# A nanobody against a Bacillaceae adenosylcobinamide kinase

The surface covered by this nanobody, on an adenosylcobinamide kinase from Bacillaceae, combined a loop bearing a phenylalanine, neighbouring strands, and helices carrying tyrosines and charges of both signs. All structures and outcomes described here were computed, and none was tested experimentally.

Target sequence: MQLVIGGAFSGKRNVVKNRHPGKLAWISAYDGRAVTEWKSCWDENATLVLEGWEKWLEDAIIQENDDEAVRKTLRNHFHYLMKEEQMRGEEVVLVMLEMGRGIVPMDSHYRRVRDLSGWVAQDAASLAREVHYVWHGVSERMK

Starting nanobody: QVQLQESGGGLVQAGGSLRLSCAASGNVDIIFAMGWYRQAPGKEREFVAAILRDGSTSYADSVKGRFTISRDNAKNTVYLQMNSLKPEDTAVYYCASNDEQYWGQGTQVTVSS

Predicted structure:
Amino acid sequence: MQLVIGGAFSGKRNVVKNRHPGKLAWISAYDGRAVTEWKSCWDENATLVLEGWEKWLEDAIIQENDDEAVRKTLRNHFHYLMKEEQMRGEEVVLVMLEMGRGIVPMDSHYRRVRDLSGWVAQDAASLAREVHYVWHGVSERMK
Amino acid sequence: QVQLQESGGGLVQAGGSLRLSCAASGNVDIIFAMGWYRQAPGKEREFVAAILRDGSTSYADSVKGRFTISRDNAKNTVYLQMNSLKPEDTAVYYCASNDEQYWGQGTQVTVSS
């Protein structure tokens, strides 16, 4: 499992496409798709790309007031993806927006999203075999 | 789907100011980031500024201190205040969302010397 993380407009999509030139099953929250759609949309011989985890996290927060429960749910989802990756012999790429730059949000909802996004990114980074940080259209391997 | 509509471009003398607007419509709940790019004739499109849903901002070095990005969440609209304009700022300015997934049609900014 690989993690590609960086700021808004850092070039994360191009980094993924350049590193994974084969067939891609690209599932994005930015298209209004649910994270669970990979179960039916992961084609044979395709690398799975899951983009927009901050939106899926926001959706989970609406359903659950306990931040530890939200974090655990997403971590369990990463473990499930790792098992599916092994069973299929294909790769999973997580694409995450780096949050936590600038002024702390006044809105408690955006503070929860920001804090949880940081914790979930740490969990993904600990589980991933490769972590790529992206800025200004270039990437650096962190792990 | 998201639609982006820019406005506020025009002709201005060097040292002048313009304010660009970008209105988002459609499925706006999926928008976590909005930003501006620009493309001068014969040059590659370049990043100008971005603003995230949480209010954090970033700028290209060439515009820091002169340009300010802001947003009105109730209107799903992002603004680019451009001050101390230079002839080098002449370009088509494009609004973008969610790491360049959605694009506006562009608005022309022309800075005369």

Numbering runs sequentially along each chain and follows no antibody scheme. Initially, binder A33, Y37, F47, A50 and E100 surrounded target F9, while binder R53 and D99 formed salt bridges with target E58 and K12, respectively. Each mutant was compared with the parent sequence, the best design up to that point.

## L52M, R53G, S56D and S97M

This mutant ranked far lower, and no reliable binding geometry emerged. In CDR2, binder L52 had rested against target A8, and R53 had reached target E58 and Y110. Glycine cannot form a salt bridge, a plausible cost, although the other replacements may have contributed.

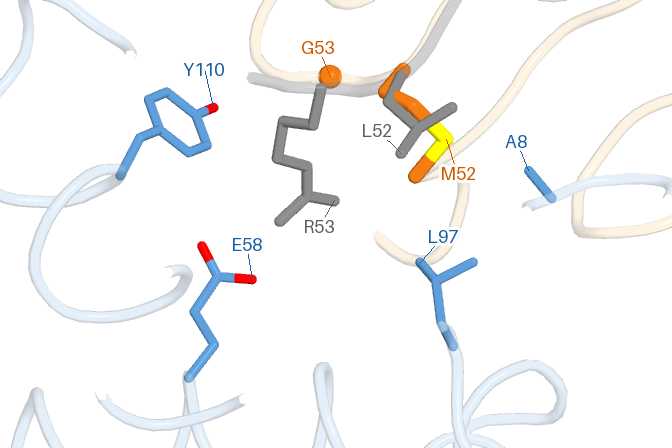
L52M and R53G near target A8, E58, L97 and Y110, with old side chains gray, new ones orange and target residues blue. Here and below, any dashes link polar atoms that lie close in one sampled model; the discussion ignores those that don't recur across predictions.

## I30K, F32W, L52P and Y102V

The predicted effect was strongly negative, leaving the binder's placement uncertain. Binder I30 had lain against target Y30, F32 against target E54, K55 and E58, and Y102 had hydrogen-bonded to target Y30 and D31. Added charge, a larger ring, a restrictive proline and a lost hydroxyl were all possible causes.

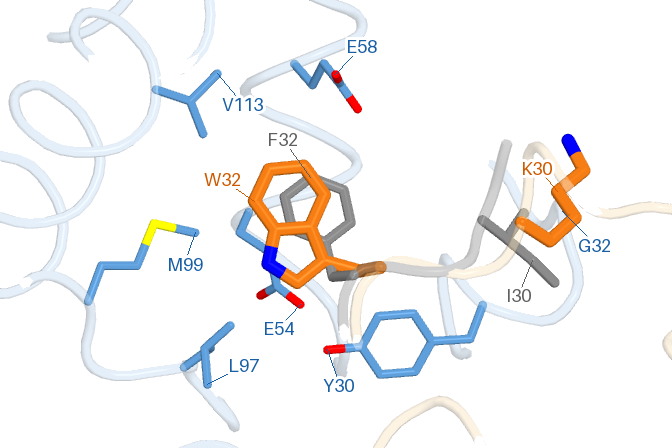
F32W and I30K near target Y30, E54, E58, L97 and M99.

## S56I and S97N

Predicted affinity decreased sharply, without a dependable model of the complex. Binder S56 had made no consistent target contact and S97 only grazed target F9, so the contacts did not explain the loss.

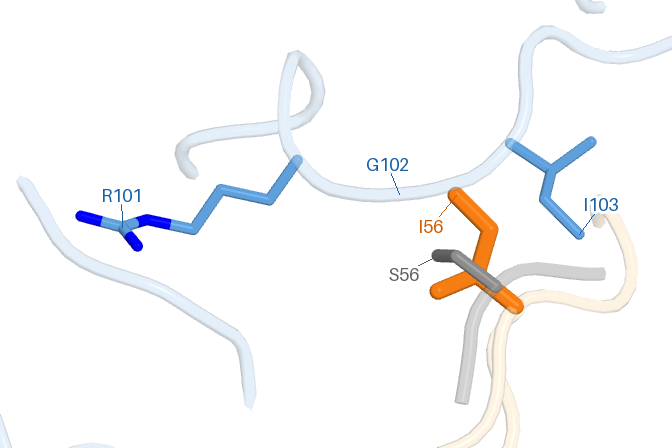
S56I with target R101, G102 and I103.

## L52F, R53L, A96V and Y102F

These replacements were expected to hurt greatly, and the complex could not be modelled with confidence. Leucine at binder position 53 could not pair with target E58, and phenylalanine at 102 lacked tyrosine's hydrogen-bonding hydroxyl. Extra bulk beside target A8 and F9 may also have mattered.

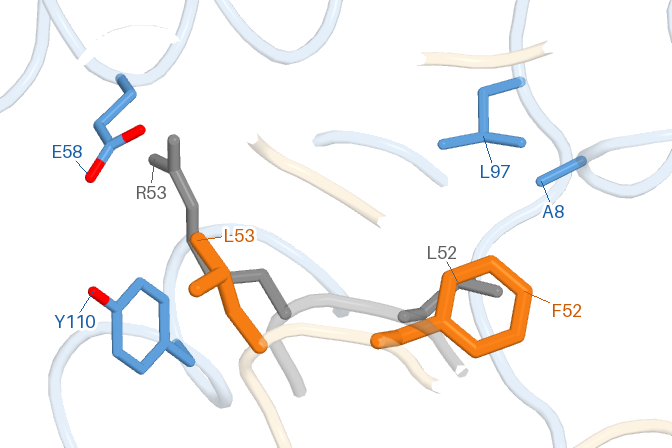
R53L and L52F near target A8, E58, L97 and Y110.

## M34I and G35V

The mutant ranked much lower and had no well-defined binding mode. Both binder residues had only brushed target F9. Their β-branched successors may have crowded that ring or disturbed the nanobody's fold.

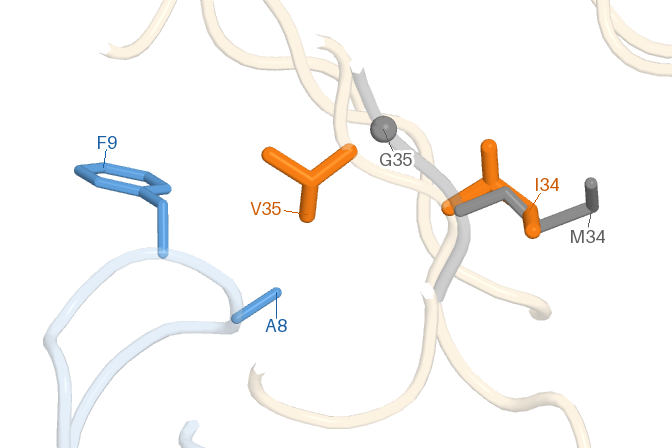
G35V and M34I beside target A8 and F9.

## I30S and A33M

The modelled interaction got stronger, and this mutant became the parent sequence. Binder A33 had touched only target F9, whereas the longer, flexible methionine also reached A8 and L97, apparently filling nonpolar space. Binder S30 stayed against target Y30 and added a hydrogen bond to its backbone, while binder Y102 lost its own bond to that backbone. Either replacement could have supplied the gain.

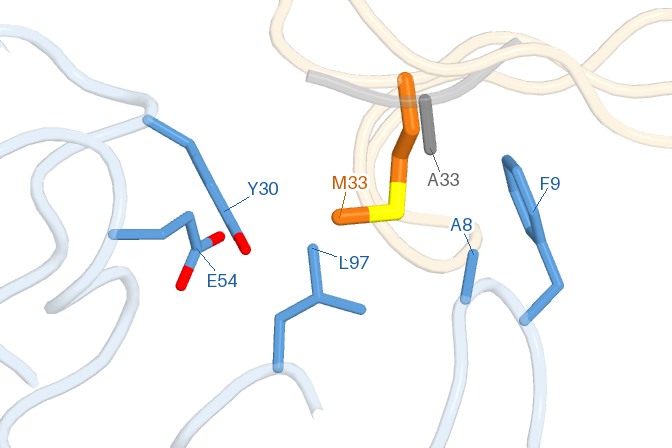
A33M among target A8, F9, Y30, E54 and L97.

## L52I and R53K

Predicted affinity increased, and both replacements were carried forward. Binder L52 had by then shifted to target L97, and isoleucine contacted both L97 and A8. K53 preserved the salt bridge to target E58 and the contact with Y110, while binder D54 gained target M99. The pair seemed to refine the fit while conserving the chemistry.

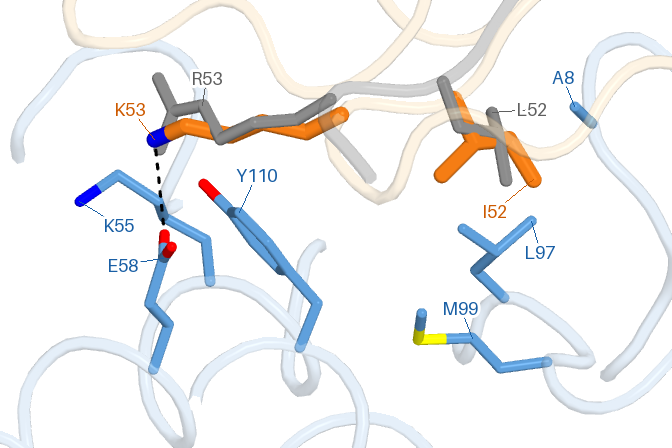
R53K and L52I near target A8, K55, E58, L97, M99 and Y110.

## D29S, M34T, S58D and N98G

This mutant ranked higher and took over as the parent sequence. Binder positions 29, 34 and 58 had little or no target contact before or after. N98G gave up close contact with target Y30, while binder F32 gained it. Removing the asparagine side chain may have let the aromatic rings meet, but no replacement was tested alone.

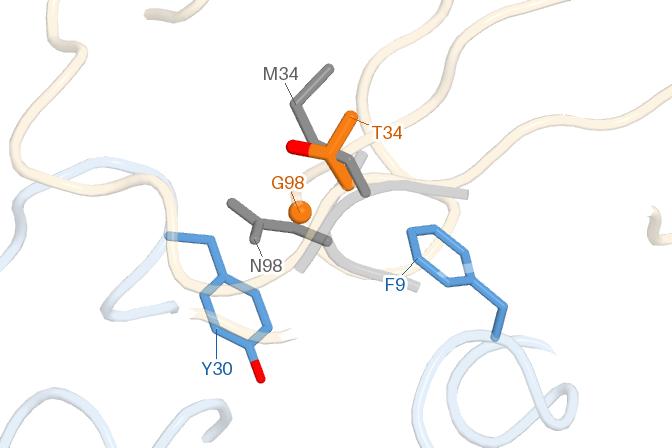
N98G and M34T near target F9 and Y30.

## S30T and I52P

The modelled interaction got much weaker, with no trustworthy placement. Threonine retained a hydroxyl but added a methyl group where binder S30 bonded to the backbone of target Y30. Proline may have distorted CDR2, where I52 had contacted target A8 and L97.

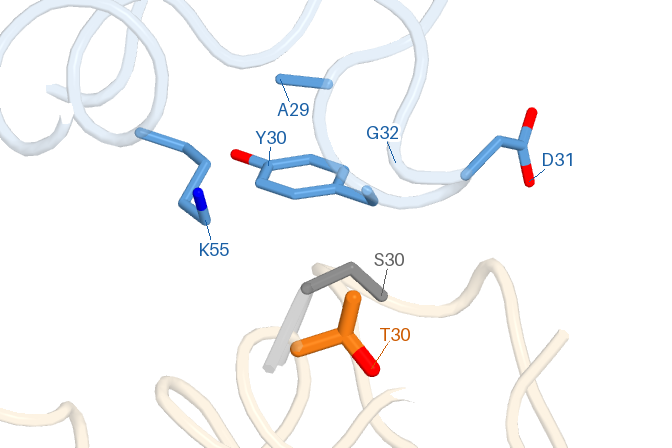
S30T near target A29, Y30, D31, G32 and K55.

## N27R and I52Y

A large negative effect was predicted, and the binding geometry was unresolved. Binder N27 had been marginal, skimming target D31 and G32. Tyrosine may have been too large for the space that I52 occupied beside target A8 and L97.

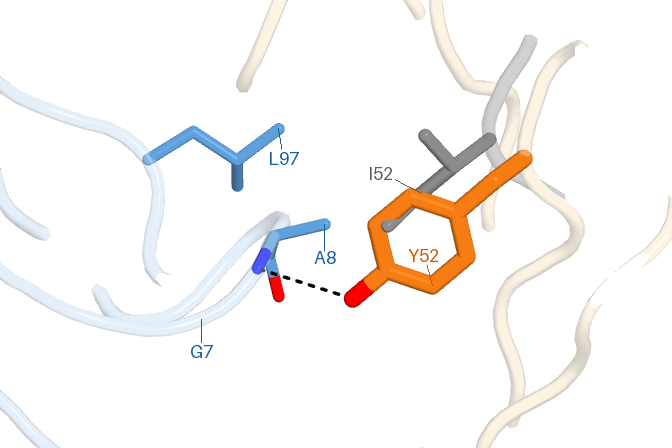
I52Y beside target G7, A8 and L97.

## G35I and G98L

This pair was expected to hurt severely and yielded no credible complex. Binder G35 had sat at the edge of target F9, and G98 near target R13 and Y30. The glycines probably left room, or allowed backbone shapes, that bulky side chains could not.

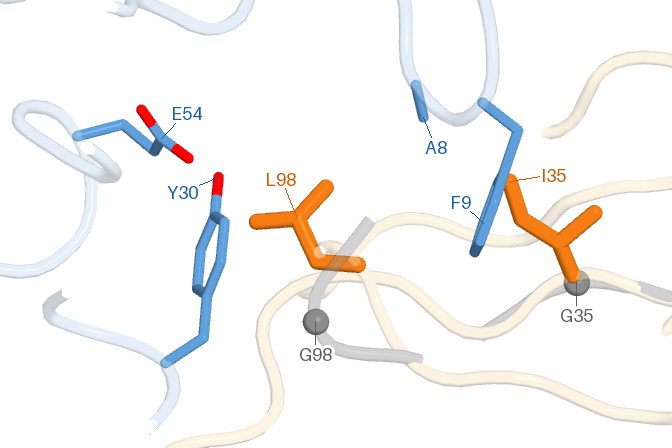
G98L and G35I, laid onto the parent's pose, near target A8, F9, Y30 and E54.

## F32I, I52M, K53R and Q101G

The mutant ranked far below the parent sequence. Binder I32 kept target Y30 and K55 but lost the phenylalanine's contacts with E54, L97 and M99. M52 also lost target L97, and G101 gave up hydrogen bonds to target R13 and D31. Since R53 maintained the salt bridge, these losses were the likelier explanation.

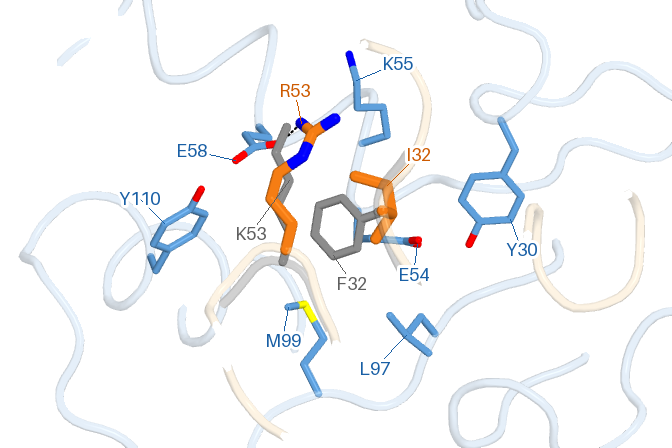
F32I and K53R near target Y30, E54, K55, E58, L97, M99 and Y110.

## F32K and K53R

Predicted affinity fell steeply. Binder K32 held no stable target contact, and binder S30 and I52 lost target Y30 and A8, respectively. R53 still paired with target E58 but left Y110. Lysine seemed a poor substitute for a ring lying against hydrophobic residues and the positively charged target K55.

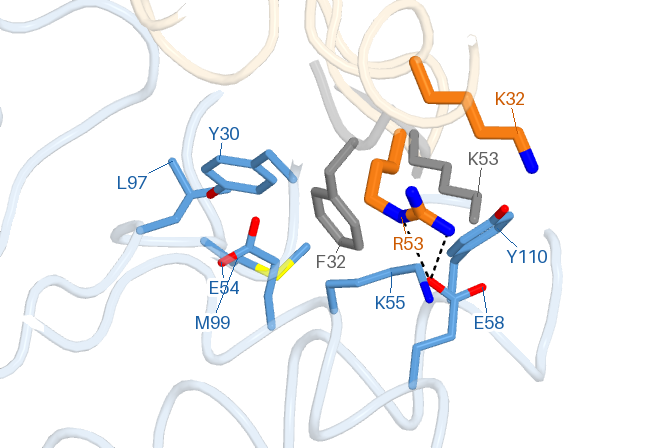
K53R and F32K near target Y30, E54, K55, E58, L97, M99 and Y110.

## D54K and D99A

The modelled interaction weakened greatly, and the binder's position became uncertain. Binder D99 had bonded to the backbone of target F9 and paired with K12, which alanine's methyl group could not do. That probably outweighed any relief of repulsion from target E51, although D54K also reversed a charge beside target M99 and Y110.

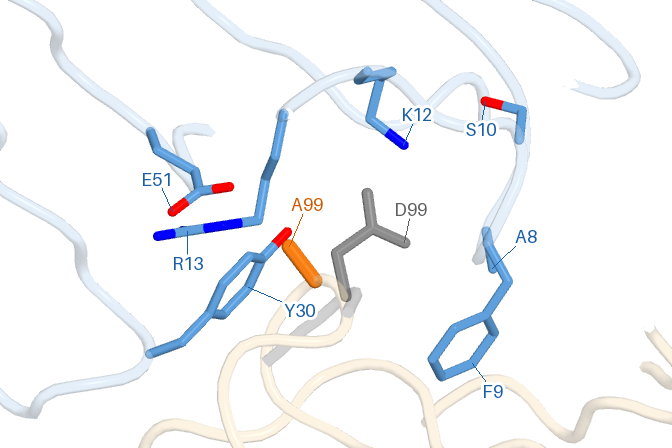
D99A, laid onto the parent's pose, near target F9, K12, R13 and E51.

## M33S and Q101E

The predicted effect was negative. Binder S33 retained target F9 but lost A8, Y30 and L97. E101 exchanged glutamine's hydrogen bonds for a salt bridge with target R13, at the price of lying near the acidic D31 and E51. Repulsion and lost packing may together have exceeded the bridge's benefit.

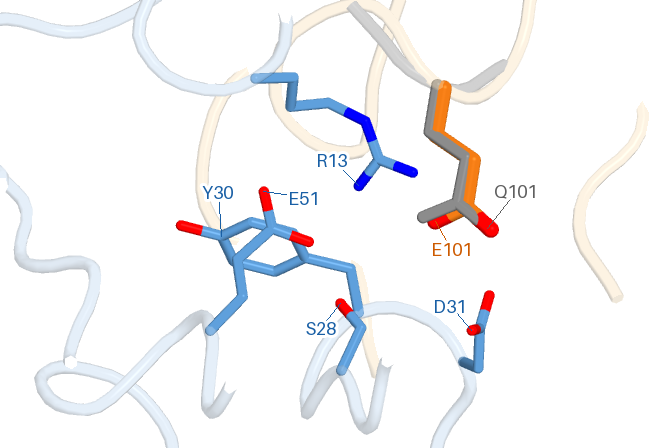
Q101E among target R13, S28, Y30, D31 and E51.

## D54L and Y102A

This mutant ranked much lower. Binder L54 kept target M99 and Y110 and added V113 and R114, but A102 lost the hydrogen bond to target D31, and binder I52 slipped off target A8. The wider contact at position 54 apparently did not compensate, or was itself unfavorable.

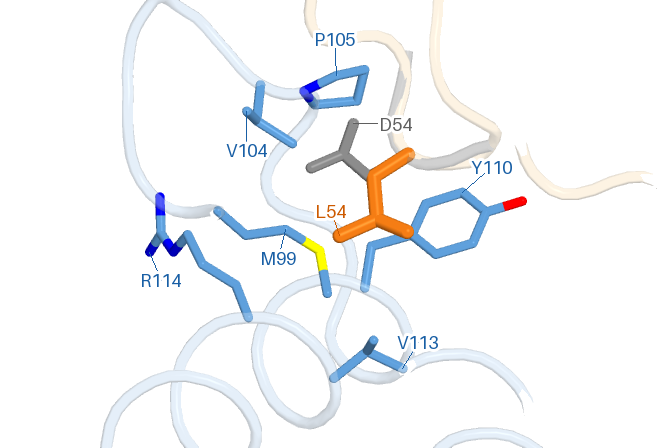
D54L near target M99, P105, Y110, V113 and R114.

## S30N, M33H, T34A and G35S

Predicted affinity decreased markedly. Binder N30 no longer engaged target Y30, and H33 gained a hydrogen bond to target E54 but lost A8. S35 pressed against target F9, while binder F47 lost that ring and F32 lost target L97 and M99. The new contacts appeared to come at the expense of established packing.

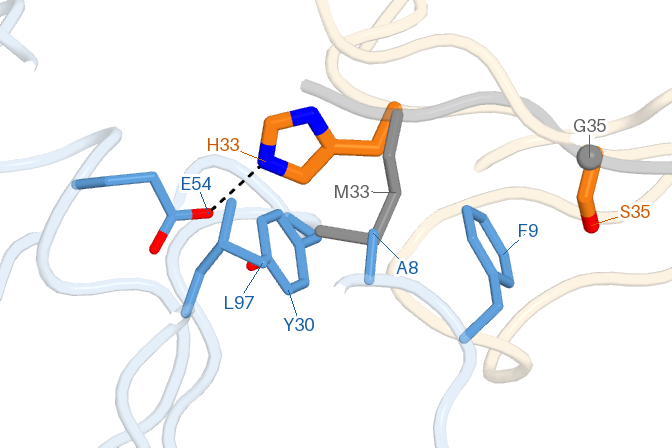
M33H and G35S near target A8, F9, Y30, E54 and L97.

## The resulting design and the target's preferences

The best design carried D29S, I30S, A33M, M34T, L52I, R53K, S58D and N98G. It ranked far higher than the starting nanobody, and its interface was predicted with confidence.

Final nanobody: QVQLQESGGGLVQAGGSLRLSCAASGNVSSIFMTGWYRQAPGKEREFVAAIIKDGSTDYADSVKGRFTISRDNAKNTVYLQMNSLKPEDTAVYYCASGDEQYWGQGTQVTVSS

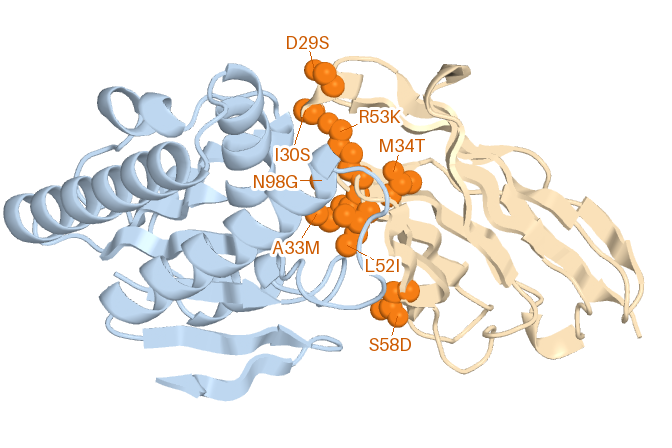
The whole final complex, with the target pale blue, the binder pale orange and side chains that differ from the start as orange spheres.

The predictions favored close nonpolar packing around target A8, F9, Y30, L97 and M99. On the binder, this meant phenylalanine at 32, flexible methionine at 33 and compact isoleucine at 52, with Y37, F47 and A50 enclosing target F9. Glycines at binder positions 35 and 98 appeared to leave useful room.

Around this core, they favored specific polar partners: a small serine at 30 for the backbone of target Y30, a positive side chain at 53 for target E58, and aspartate at 99 for target K12 and the F9 backbone. Neutral Q101 suited the opposite charges of target R13 and D31, and Y102 also bonded to D31.

Because replacements always came in groups, the warnings for individual binder positions remain inferences. The predictions argued against replacing F32, putting proline or an aromatic ring at 52, enlarging 35 or 98, removing the charge at 53 or 99, and gaining a new contact at the cost of the packing around target F9 and L97.